# Fitting a nanobody to a charged loop and a neighbouring helix

This site asks a binder to handle two kinds of chemistry at once. A loop mixes charged and aromatic side chains, while a neighbouring helix presents mostly small and polar ones. Covering either removes water, a cost that new contacts must repay. The target is an E3 ubiquitin-protein ligase RNF19B-like protein from Cypriniformes, possibly a single domain of it.

Target: MSETMKKFTPRDKGIKLVSKPNDFDKYDDEPDVLRAVLSCGHITDPETLTNCCQTQLDRGQTEFKCPVCEETWPYDEVRKLAKLTLDEKSSFEEKLGTNTVKNLVDFRVVSTFLPCRSNKH

Starting nanobody: EVQLVESGGGLVQAGGSLRLSCAASGRTSSLDTVGWFRQAPGKERTFVARILLEFNIKYYADSVKGRFTISRDNAKNTVYLQMNSLKPEDTAIYYCAADLKENTEPEFDYWGQGTQVTVSS

Modelled complex:
């Protein structure tokens, strides 16, 4: 089965598209390739952004940050600019939820507000 | 200074599989990109695949797409090339190469000694 790489075309509306080099992959610099400008000002392509954000999710993060300038990328921006497929969107949203729940559970563990022994927690 | 050692080459029949390993040592935290190249007898060395380590971004030559997979094991400082559906045309010496984060030009500065892959019909 062949795999099709995600890329931008002029039909991608609502995205600031430029023909500038990728800020996250110095080997991706062909002058005729459309790339997106992120809210932080850095330039990326769909596959780079997808993998960068996947790595952050795998590390347990609950938000996406630019690895160069540390500005937060809103999920709506990530979904659009990474051109997430339905499967990728489902996976990202599941991981965001799982990571968020784990952080809340860790917070509850330090709380001793209920003096009755919790047989459940 | 980074040292790269390839392993996993050998003789395999057409349609078979091999997994090559590239073990990195030395200043491995400085690595940006690891790639695989190959050289058939009497031919120039050609690109096979590369991986950008920070974001896990993978690129393949057209001749190997769908058959070869590059990956990494962060715990072992090792990059792999899984080669499936091998063809006699894949016969070559396979080289691992690395580029550093500090380099501004996209250039592979460090090379292994190579591992022979022979695919018989």
């Amino acid at each position: 089965m062949s795999e099709t790489m995600k890329k931008f075309t002029p039909r991608d509306k609502g995205i600031k598209l430029v023909s500038k080099p990728n800020d996250f992959d110095k080997y991706d610099d062909e002058p005729d390739v459309l790339r997106a400008v992120l809210s932080c000002g850095h330039i990326t392509d769909p596959e780079t952004l997808t993998n960068c954000c996947q790595t952050q999710l795998d590390r347990g993060q609950t938000e996406f940050k630019c690895p160069v300038c540390e500005e937060t990328w809103p999920y709506d921006e990530v979904r659009k600019l990474a051109k997430l497929t339905l499967d990728e969107k489902s996976s990202f949203e599941e991981k965001l939820g799982t990571n968020t729940v784990k952080n809340l559970v860790d917070f509850r563990v330090v709380s001793t507000f209920l003096p009755c022994r919790s047989n459940k927690h | 200074e980074v040292q790269l050692v390839e392993s996993g080459g050998g003789l395999v029949q057409a349609g078979g599989s091999l997994r090559l390993s590239c073990a990195a040592s030395g200043r491995t935290s400085s690595l940006d990109t690891v790639g695989w190249f190959r050289q058939a007898p009497g031919k120039e060395r050609t690109f096979v695949a590369r991986i950008l380590l920070e974001f896990n971004i993978k690129y393949y030559a057209d001749s190997v797409k769908g058959r070869f997979t590059i990956s990494r094991d962060n715990a072992k400082n090792t990059v792999y090339l899984q080669m499936n559906s091998l063809k006699p045309e894949d016969t070559a010496i396979y080289y691992c190469a690395a580029d550093l984060k500090e380099n501004t030009e996209p250039e592979f500065d460090y090379w292994g000694q190579g591992t022979q892959v022979t695919v018989s019909s």

All structures and binding effects here are computed, and none has been tested experimentally. Residues are numbered sequentially along each chain, without an antibody numbering scheme. Mutations are always in the nanobody and are made on the current lead, initially the starting design.

## CDR2 and the target loop

What does R50V + L52M do?

Result: Computed binding goes down sharply. In the lead, Arg50 forms a salt bridge with target Asp25 and rests against target Tyr27, while Leu52 also touches Asp25. Valine cannot pair with a charge, a plausible cause, but the design has no reliable pose to inspect.

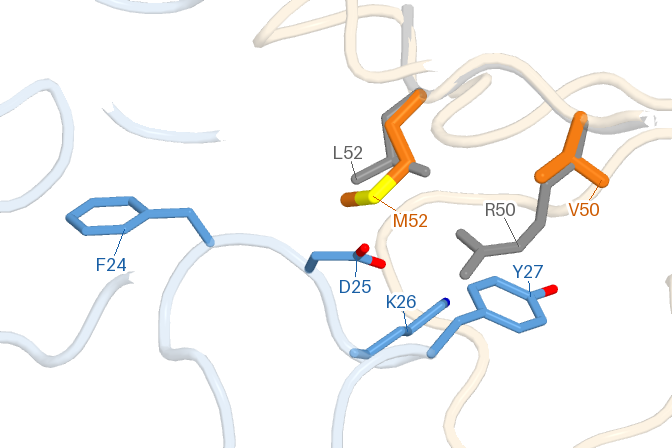
R50V + L52M is overlaid on the preceding design near target Asp25 and Tyr27, with old side chains gray, new ones orange and target residues blue. Here and below, any dashes link polar atoms that lie close in one sampled model; a bond that most other predictions lack is treated as absent in the text.

How does E54Y + P106F fare?

Result: The modelled interaction gets weaker. The binder's Glu54 only grazes target Thr55, whereas Pro106 in CDR3 lies against target Tyr27. Two large rings may be hard to accommodate, although the new pose is too uncertain to tell.

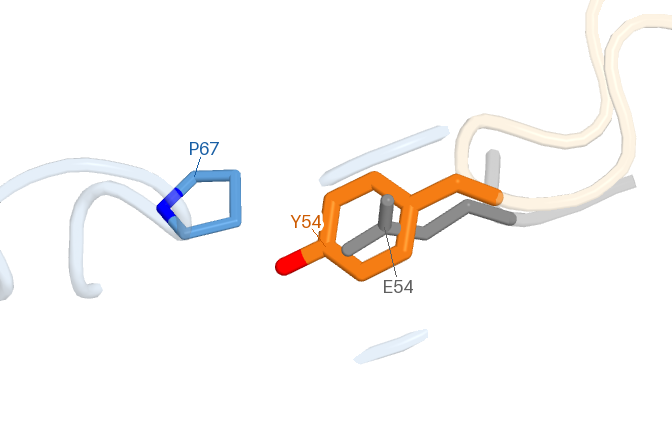
E54Y is shown in an overlay of the two designs, with target Pro67.

## CDR2 along the target helix

What follows from E54R + K58L?

Result: Computed binding goes up, and this becomes the current lead. Arg54 makes no lasting contact, but Leu58 gains a backbone hydrogen bond to target Asn51. Nearby, binder Ile57 gains contact with target Cys52, and binder Tyr59 packs and hydrogen-bonds with target Thr48. The pair seems to seat CDR2 better on the helix.

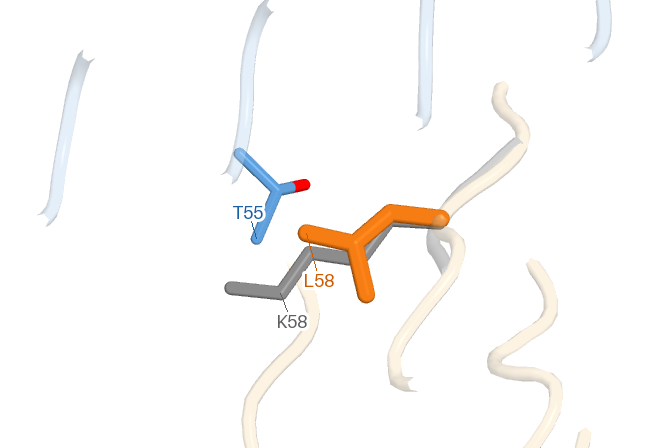
K58L is shown in an overlay of the two designs, with target Thr55.

What happens with I57S + E107K?

Result: The modelled interaction weakens. Ile57 touches target Phe24, Thr48 and Cys52, of which the smaller serine keeps only Thr48. In CDR3, Lys107 loses glutamate's faint contact with target Tyr27. The pose shifts, and despite some new contacts, the hydrogen bonds from binder Leu58 and Tyr59 to the helix disappear.

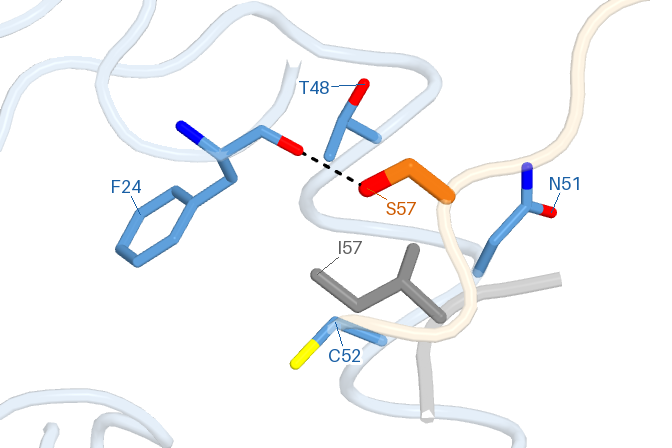
I57S is shown with target Phe24, Thr48, Asn51 and Cys52.

What does L52I do alone?

Result: The modelled interaction gets stronger, so Ile52 joins the current lead. Both isomers pack against target Asp25, so the contacts leave the gain unexplained. Isoleucine branches closer to the backbone and may fit this space better.

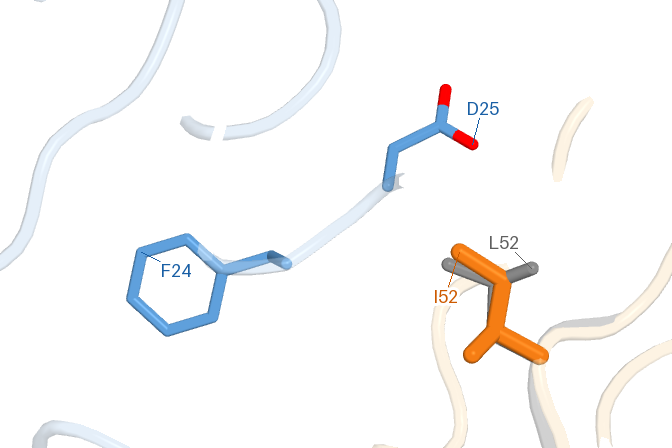
L52I is shown with target Phe24 and Asp25.

How does I57S + P106G compare?

Result: Computed binding falls steeply. Ser57 trades packing on target Cys52 for a hydrogen bond to the target's Phe24 backbone, and binder Tyr59 loses its bond to target Thr48. Gly106 scarcely reaches target Tyr27 and probably loosens CDR3, so both patches may suffer.

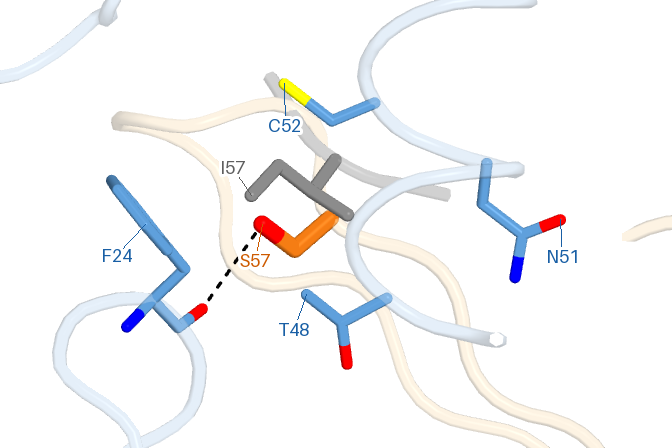
I57S is shown beside target Phe24, Thr48 and Cys52.

And I57V + Y59M?

Result: Computed binding goes down. Val57 touches target Thr48 in place of Cys52. Tyr59 spans target Asp25, Glu47 and Thr48, hydrogen-bonding to the last, but methionine keeps only Glu47. Greasy character alone appears insufficient without the right size and shape.

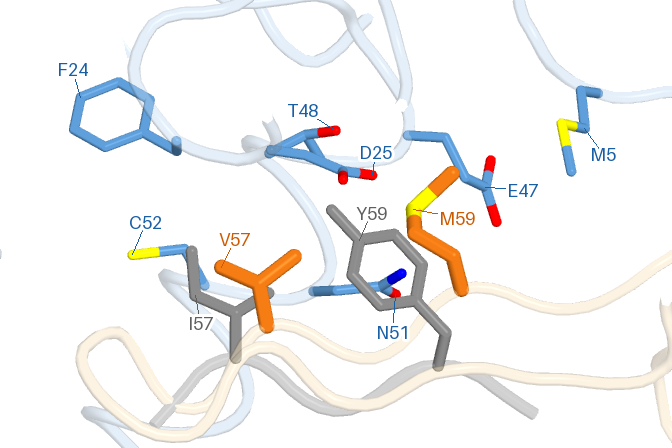
I57V + Y59M is shown with target Asp25, Glu47, Thr48 and Cys52.

## Contacts around the target's Asp25, Lys26 and Tyr27

What comes of T33I + Y59F?

Result: The modelled interaction strengthens, and both mutations enter the current lead. In CDR1, Ile33 keeps threonine's contact with target Tyr27 and adds target Lys26, whose long hydrocarbon stem can suit a nonpolar neighbour. Phe59 gives up the hydrogen bond to target Thr48 but retains all three packing partners. Either mutation could supply the gain.

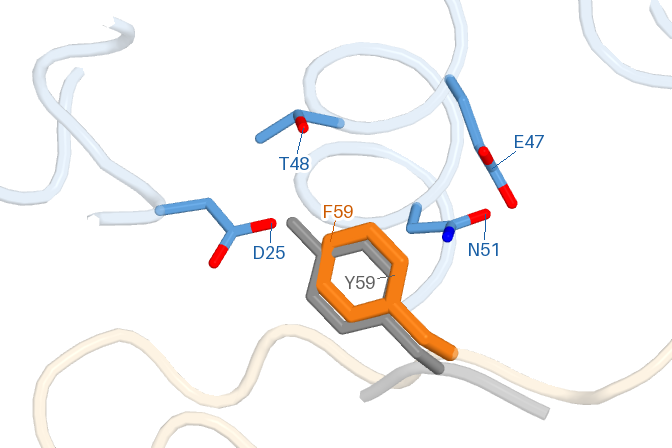
Y59F is shown with target Asp25, Glu47 and Thr48.

What is the effect of F59Y + E105S?

Result: There is a large drop in computed binding. Tyr59 merely brushes target Glu47, giving up phenylalanine's broad contact. In CDR3, Ser105 gains only a faint touch on target Lys26. Binder Asp32 also loses its salt bridge to that lysine, suggesting a wider disturbance.

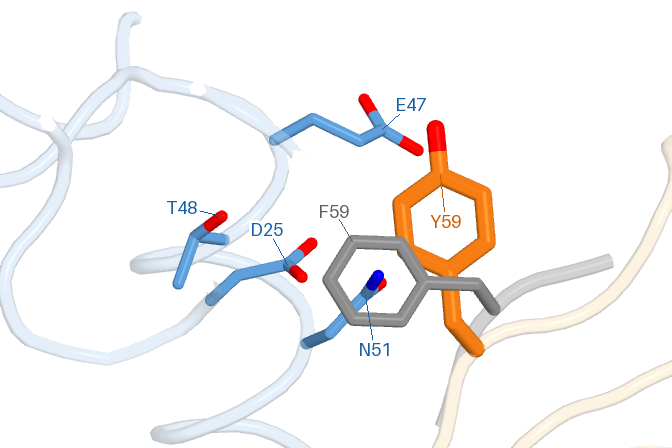
F59Y is shown with target Asp25, Glu47 and Thr48.

How does R50K + F108L perform?

Result: The modelled interaction gets weaker. Lys50 preserves the salt bridge to target Asp25 but loses arginine's packing on target Tyr27. Leu108 in CDR3 still touches that ring and adds a backbone hydrogen bond, while binder Ile57 and Phe59 each lose a contact. Arginine's flat tip may offer something that charge alone does not.

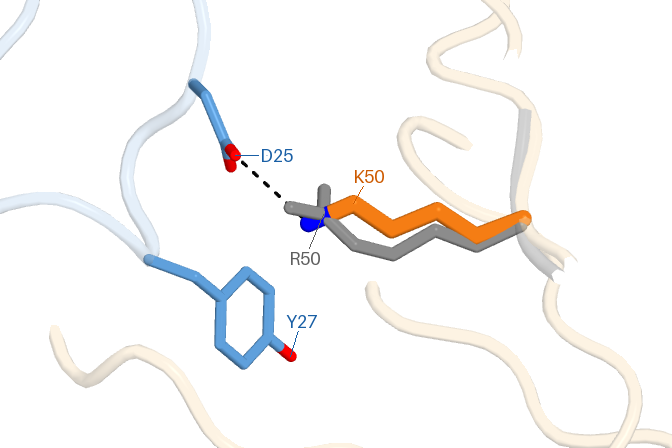
R50K is shown with target Asp25 and Tyr27.

What about V34I + N56G?

Result: Computed binding is essentially unchanged, and the lead stays. Neither valine nor isoleucine at CDR1 position 34 steadily touches the target. In CDR2, Gly56 loses asparagine's packing on target Thr55 but keeps the backbone hydrogen bond, which needs no side chain.

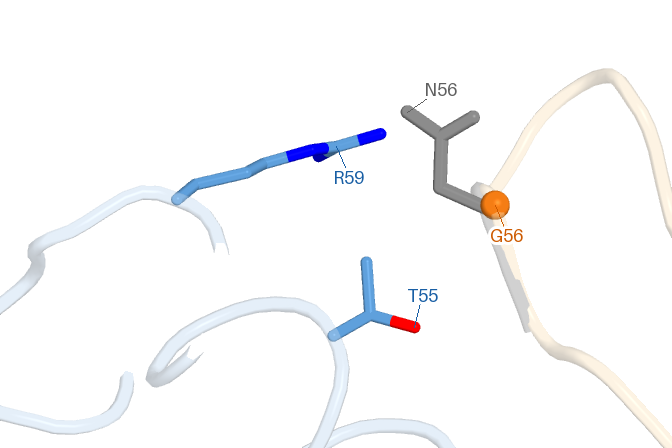
N56G is shown with target Thr55 and Arg59.

Where does F59Y + N103R lead?

Result: The modelled interaction becomes much weaker. Tyr59 keeps the ring's packing and adds hydrogen bonds to target Asp25 and Thr48. In CDR3, Arg103 retains asparagine's backbone bond to target Lys26. These contacts do not explain the loss, though burying a hydroxyl or placing a positive charge near lysine could be costly.

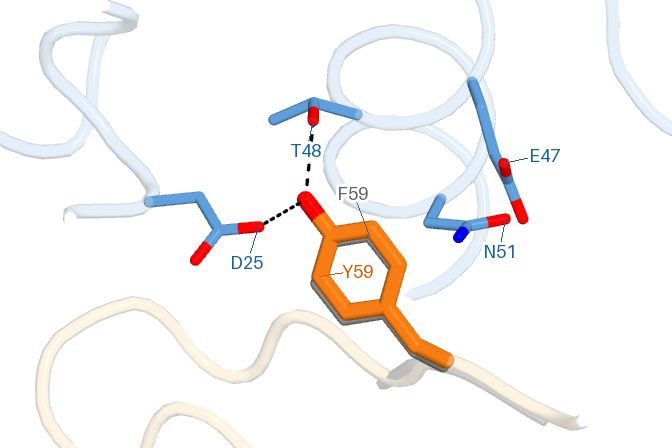
F59Y is shown beside target Asp25, Thr48 and Asn51.

## Side chains across the loop and helix

What does I33T + I57S change?

Result: Computed binding drops sharply. Thr33 no longer reaches target Lys26. Ser57 hydrogen-bonds to target Asp25 and Thr48 but abandons target Asn51 and Cys52, and binder Asn56 and Leu58 lose their backbone bonds to the helix. The new polar contacts seem a poor exchange.

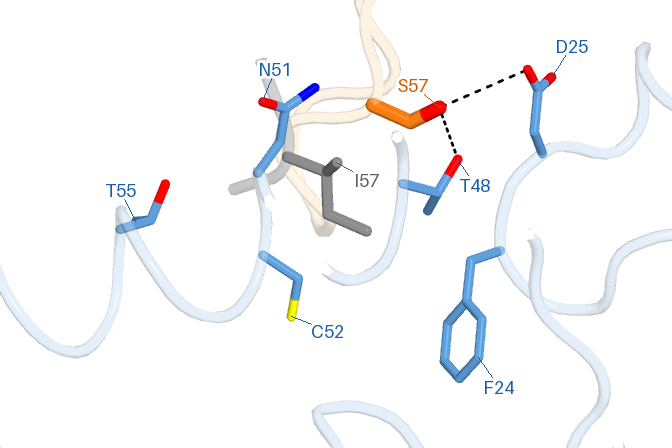
I57S is shown with target Asp25, Thr48, Asn51 and Cys52.

How does F55I + P106S turn out?

Result: The modelled interaction weakens greatly. The binder's Phe55 covers a nonpolar patch of target Phe24, Pro67 and Val68, while isoleucine reaches only Pro67. Ser106 stays against target Tyr27 and bonds to the target's Lys26 backbone, but binder Asp32 loses its salt bridge and Ile57 loses two helix contacts. Reduced coverage is a likely contributor.

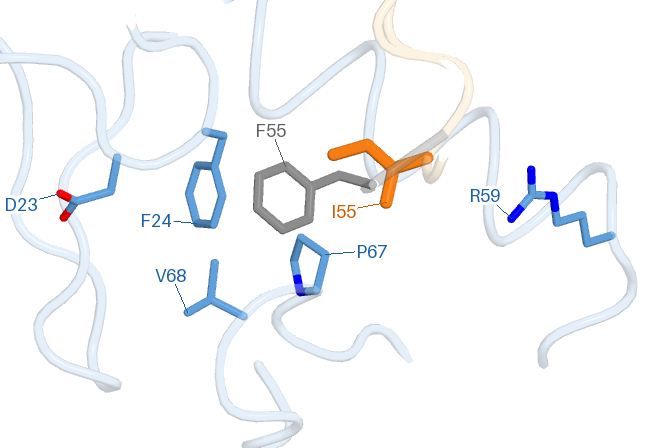
F55I is shown with target Phe24, Pro67 and Val68.

What happens with R50Y + I57T?

Result: Computed binding goes far down. Tyr50 still touches target Tyr27 but replaces the salt bridge to target Asp25 with a hydrogen bond. Thr57 leaves target Asn51 and Cys52 for Asp25 and the Phe24 backbone. Binder Asp32's salt bridge also breaks, so lost charge pairing and helix packing may both matter.

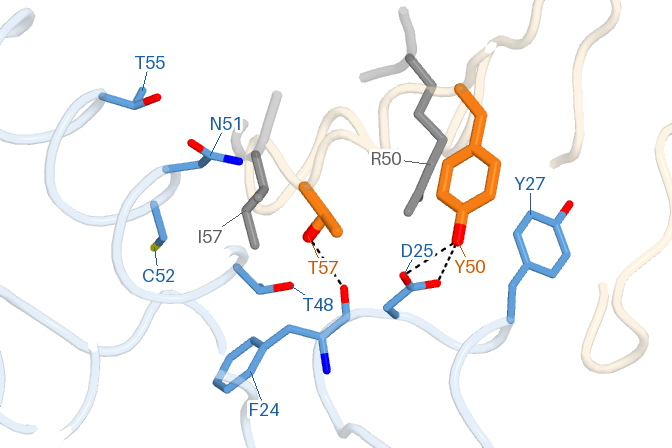
R50Y + I57T is shown with target Phe24, Asp25, Tyr27 and Cys52.

What does N56G do by itself?

Result: The modelled interaction holds about level, and the lead keeps Asn56. The backbone bond to target Thr55 again survives, suggesting that the lost side-chain packing contributes little.

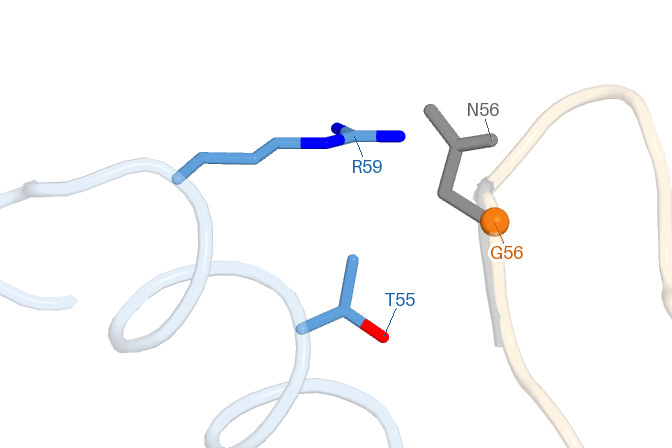
N56G is shown beside target Thr55 and Arg59.

How does I33L fare alone?

Result: Computed binding falls a long way. Leu33 keeps target Tyr27 but loses target Lys26. Binder Asp32 loses its salt bridge, and binder Arg50 and Asp99 stop packing on Tyr27, although Phe108 gains a backbone bond there. Since the two residues are isomers, a different branch point probably unsettles this cluster.

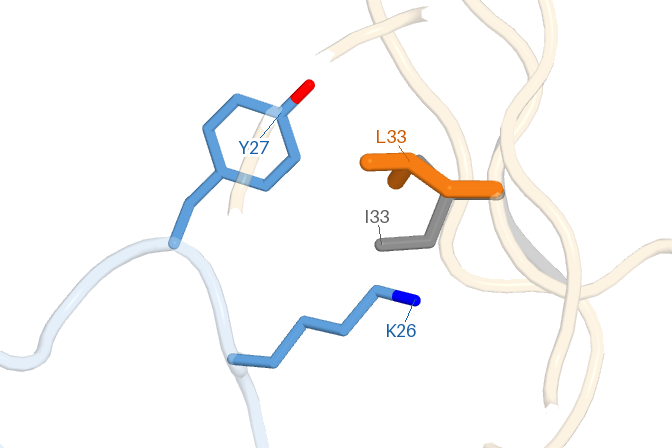
I33L is shown with target Lys26 and Tyr27.

And I33G + F108Q?

Result: The modelled interaction gets weaker. Neither Gly33 nor Gln108 holds a steady target contact, and binder Arg50 and Pro106 also stop packing on target Tyr27. Stripping away that ring's neighbours plausibly explains the decline.

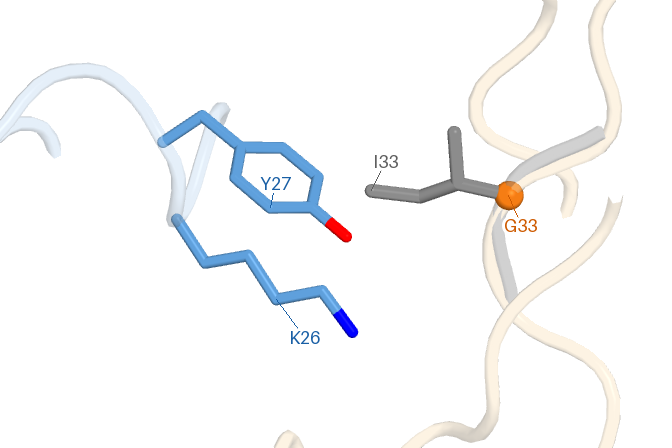
I33G is shown with target Lys26 and Tyr27.

## The whole interface

The best design carries T33I + L52I + E54R + K58L + Y59F. Its computed binding is far above that of the start, and its interface is confidently predicted.

Final nanobody: EVQLVESGGGLVQAGGSLRLSCAASGRTSSLDIVGWFRQAPGKERTFVARIILRFNILFYADSVKGRFTISRDNAKNTVYLQMNSLKPEDTAIYYCAADLKENTEPEFDYWGQGTQVTVSS

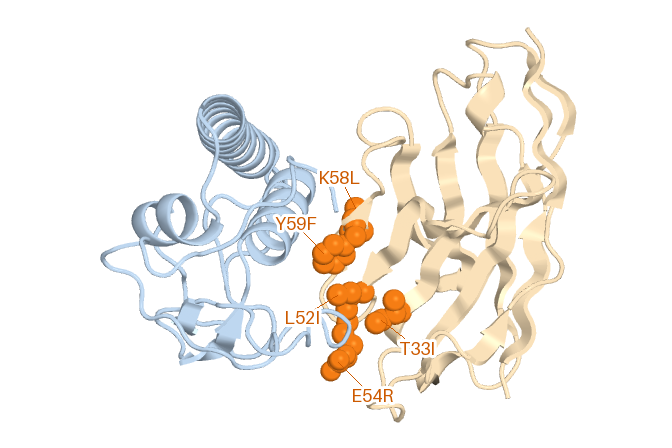
The final complex shows the target in pale blue, the binder in pale orange and side chains that differ from the start as orange spheres.

At the target loop, the predictions favor matched charges with close packing. Binder Arg50 pairs with Asp25, while binder Asp32 and Asp99 pair with Lys26. The nanobody's Ile33, Arg50, Pro106 and Phe108 surround target Tyr27, and its Ile52 rests on Asp25. Single mutations support isoleucine over leucine at both 33 and 52.

Along the helix and adjoining patch, the predictions favor substantial nonpolar side chains: binder Phe55 over target Phe24, Pro67 and Val68, Ile57 across Thr48, Asn51 and Cys52, and Phe59 against Asp25, Glu47 and Thr48. Binder positions 56 and 58 hydrogen-bond through their backbones, and 56 tolerates glycine.

The changes to avoid, judging mostly from paired mutations, are replacing Arg50 or Pro106, shrinking Phe55 or Ile57, and returning Phe59 to tyrosine. In these models, extra hydrogen bonds repeatedly fail to make up for lost packing.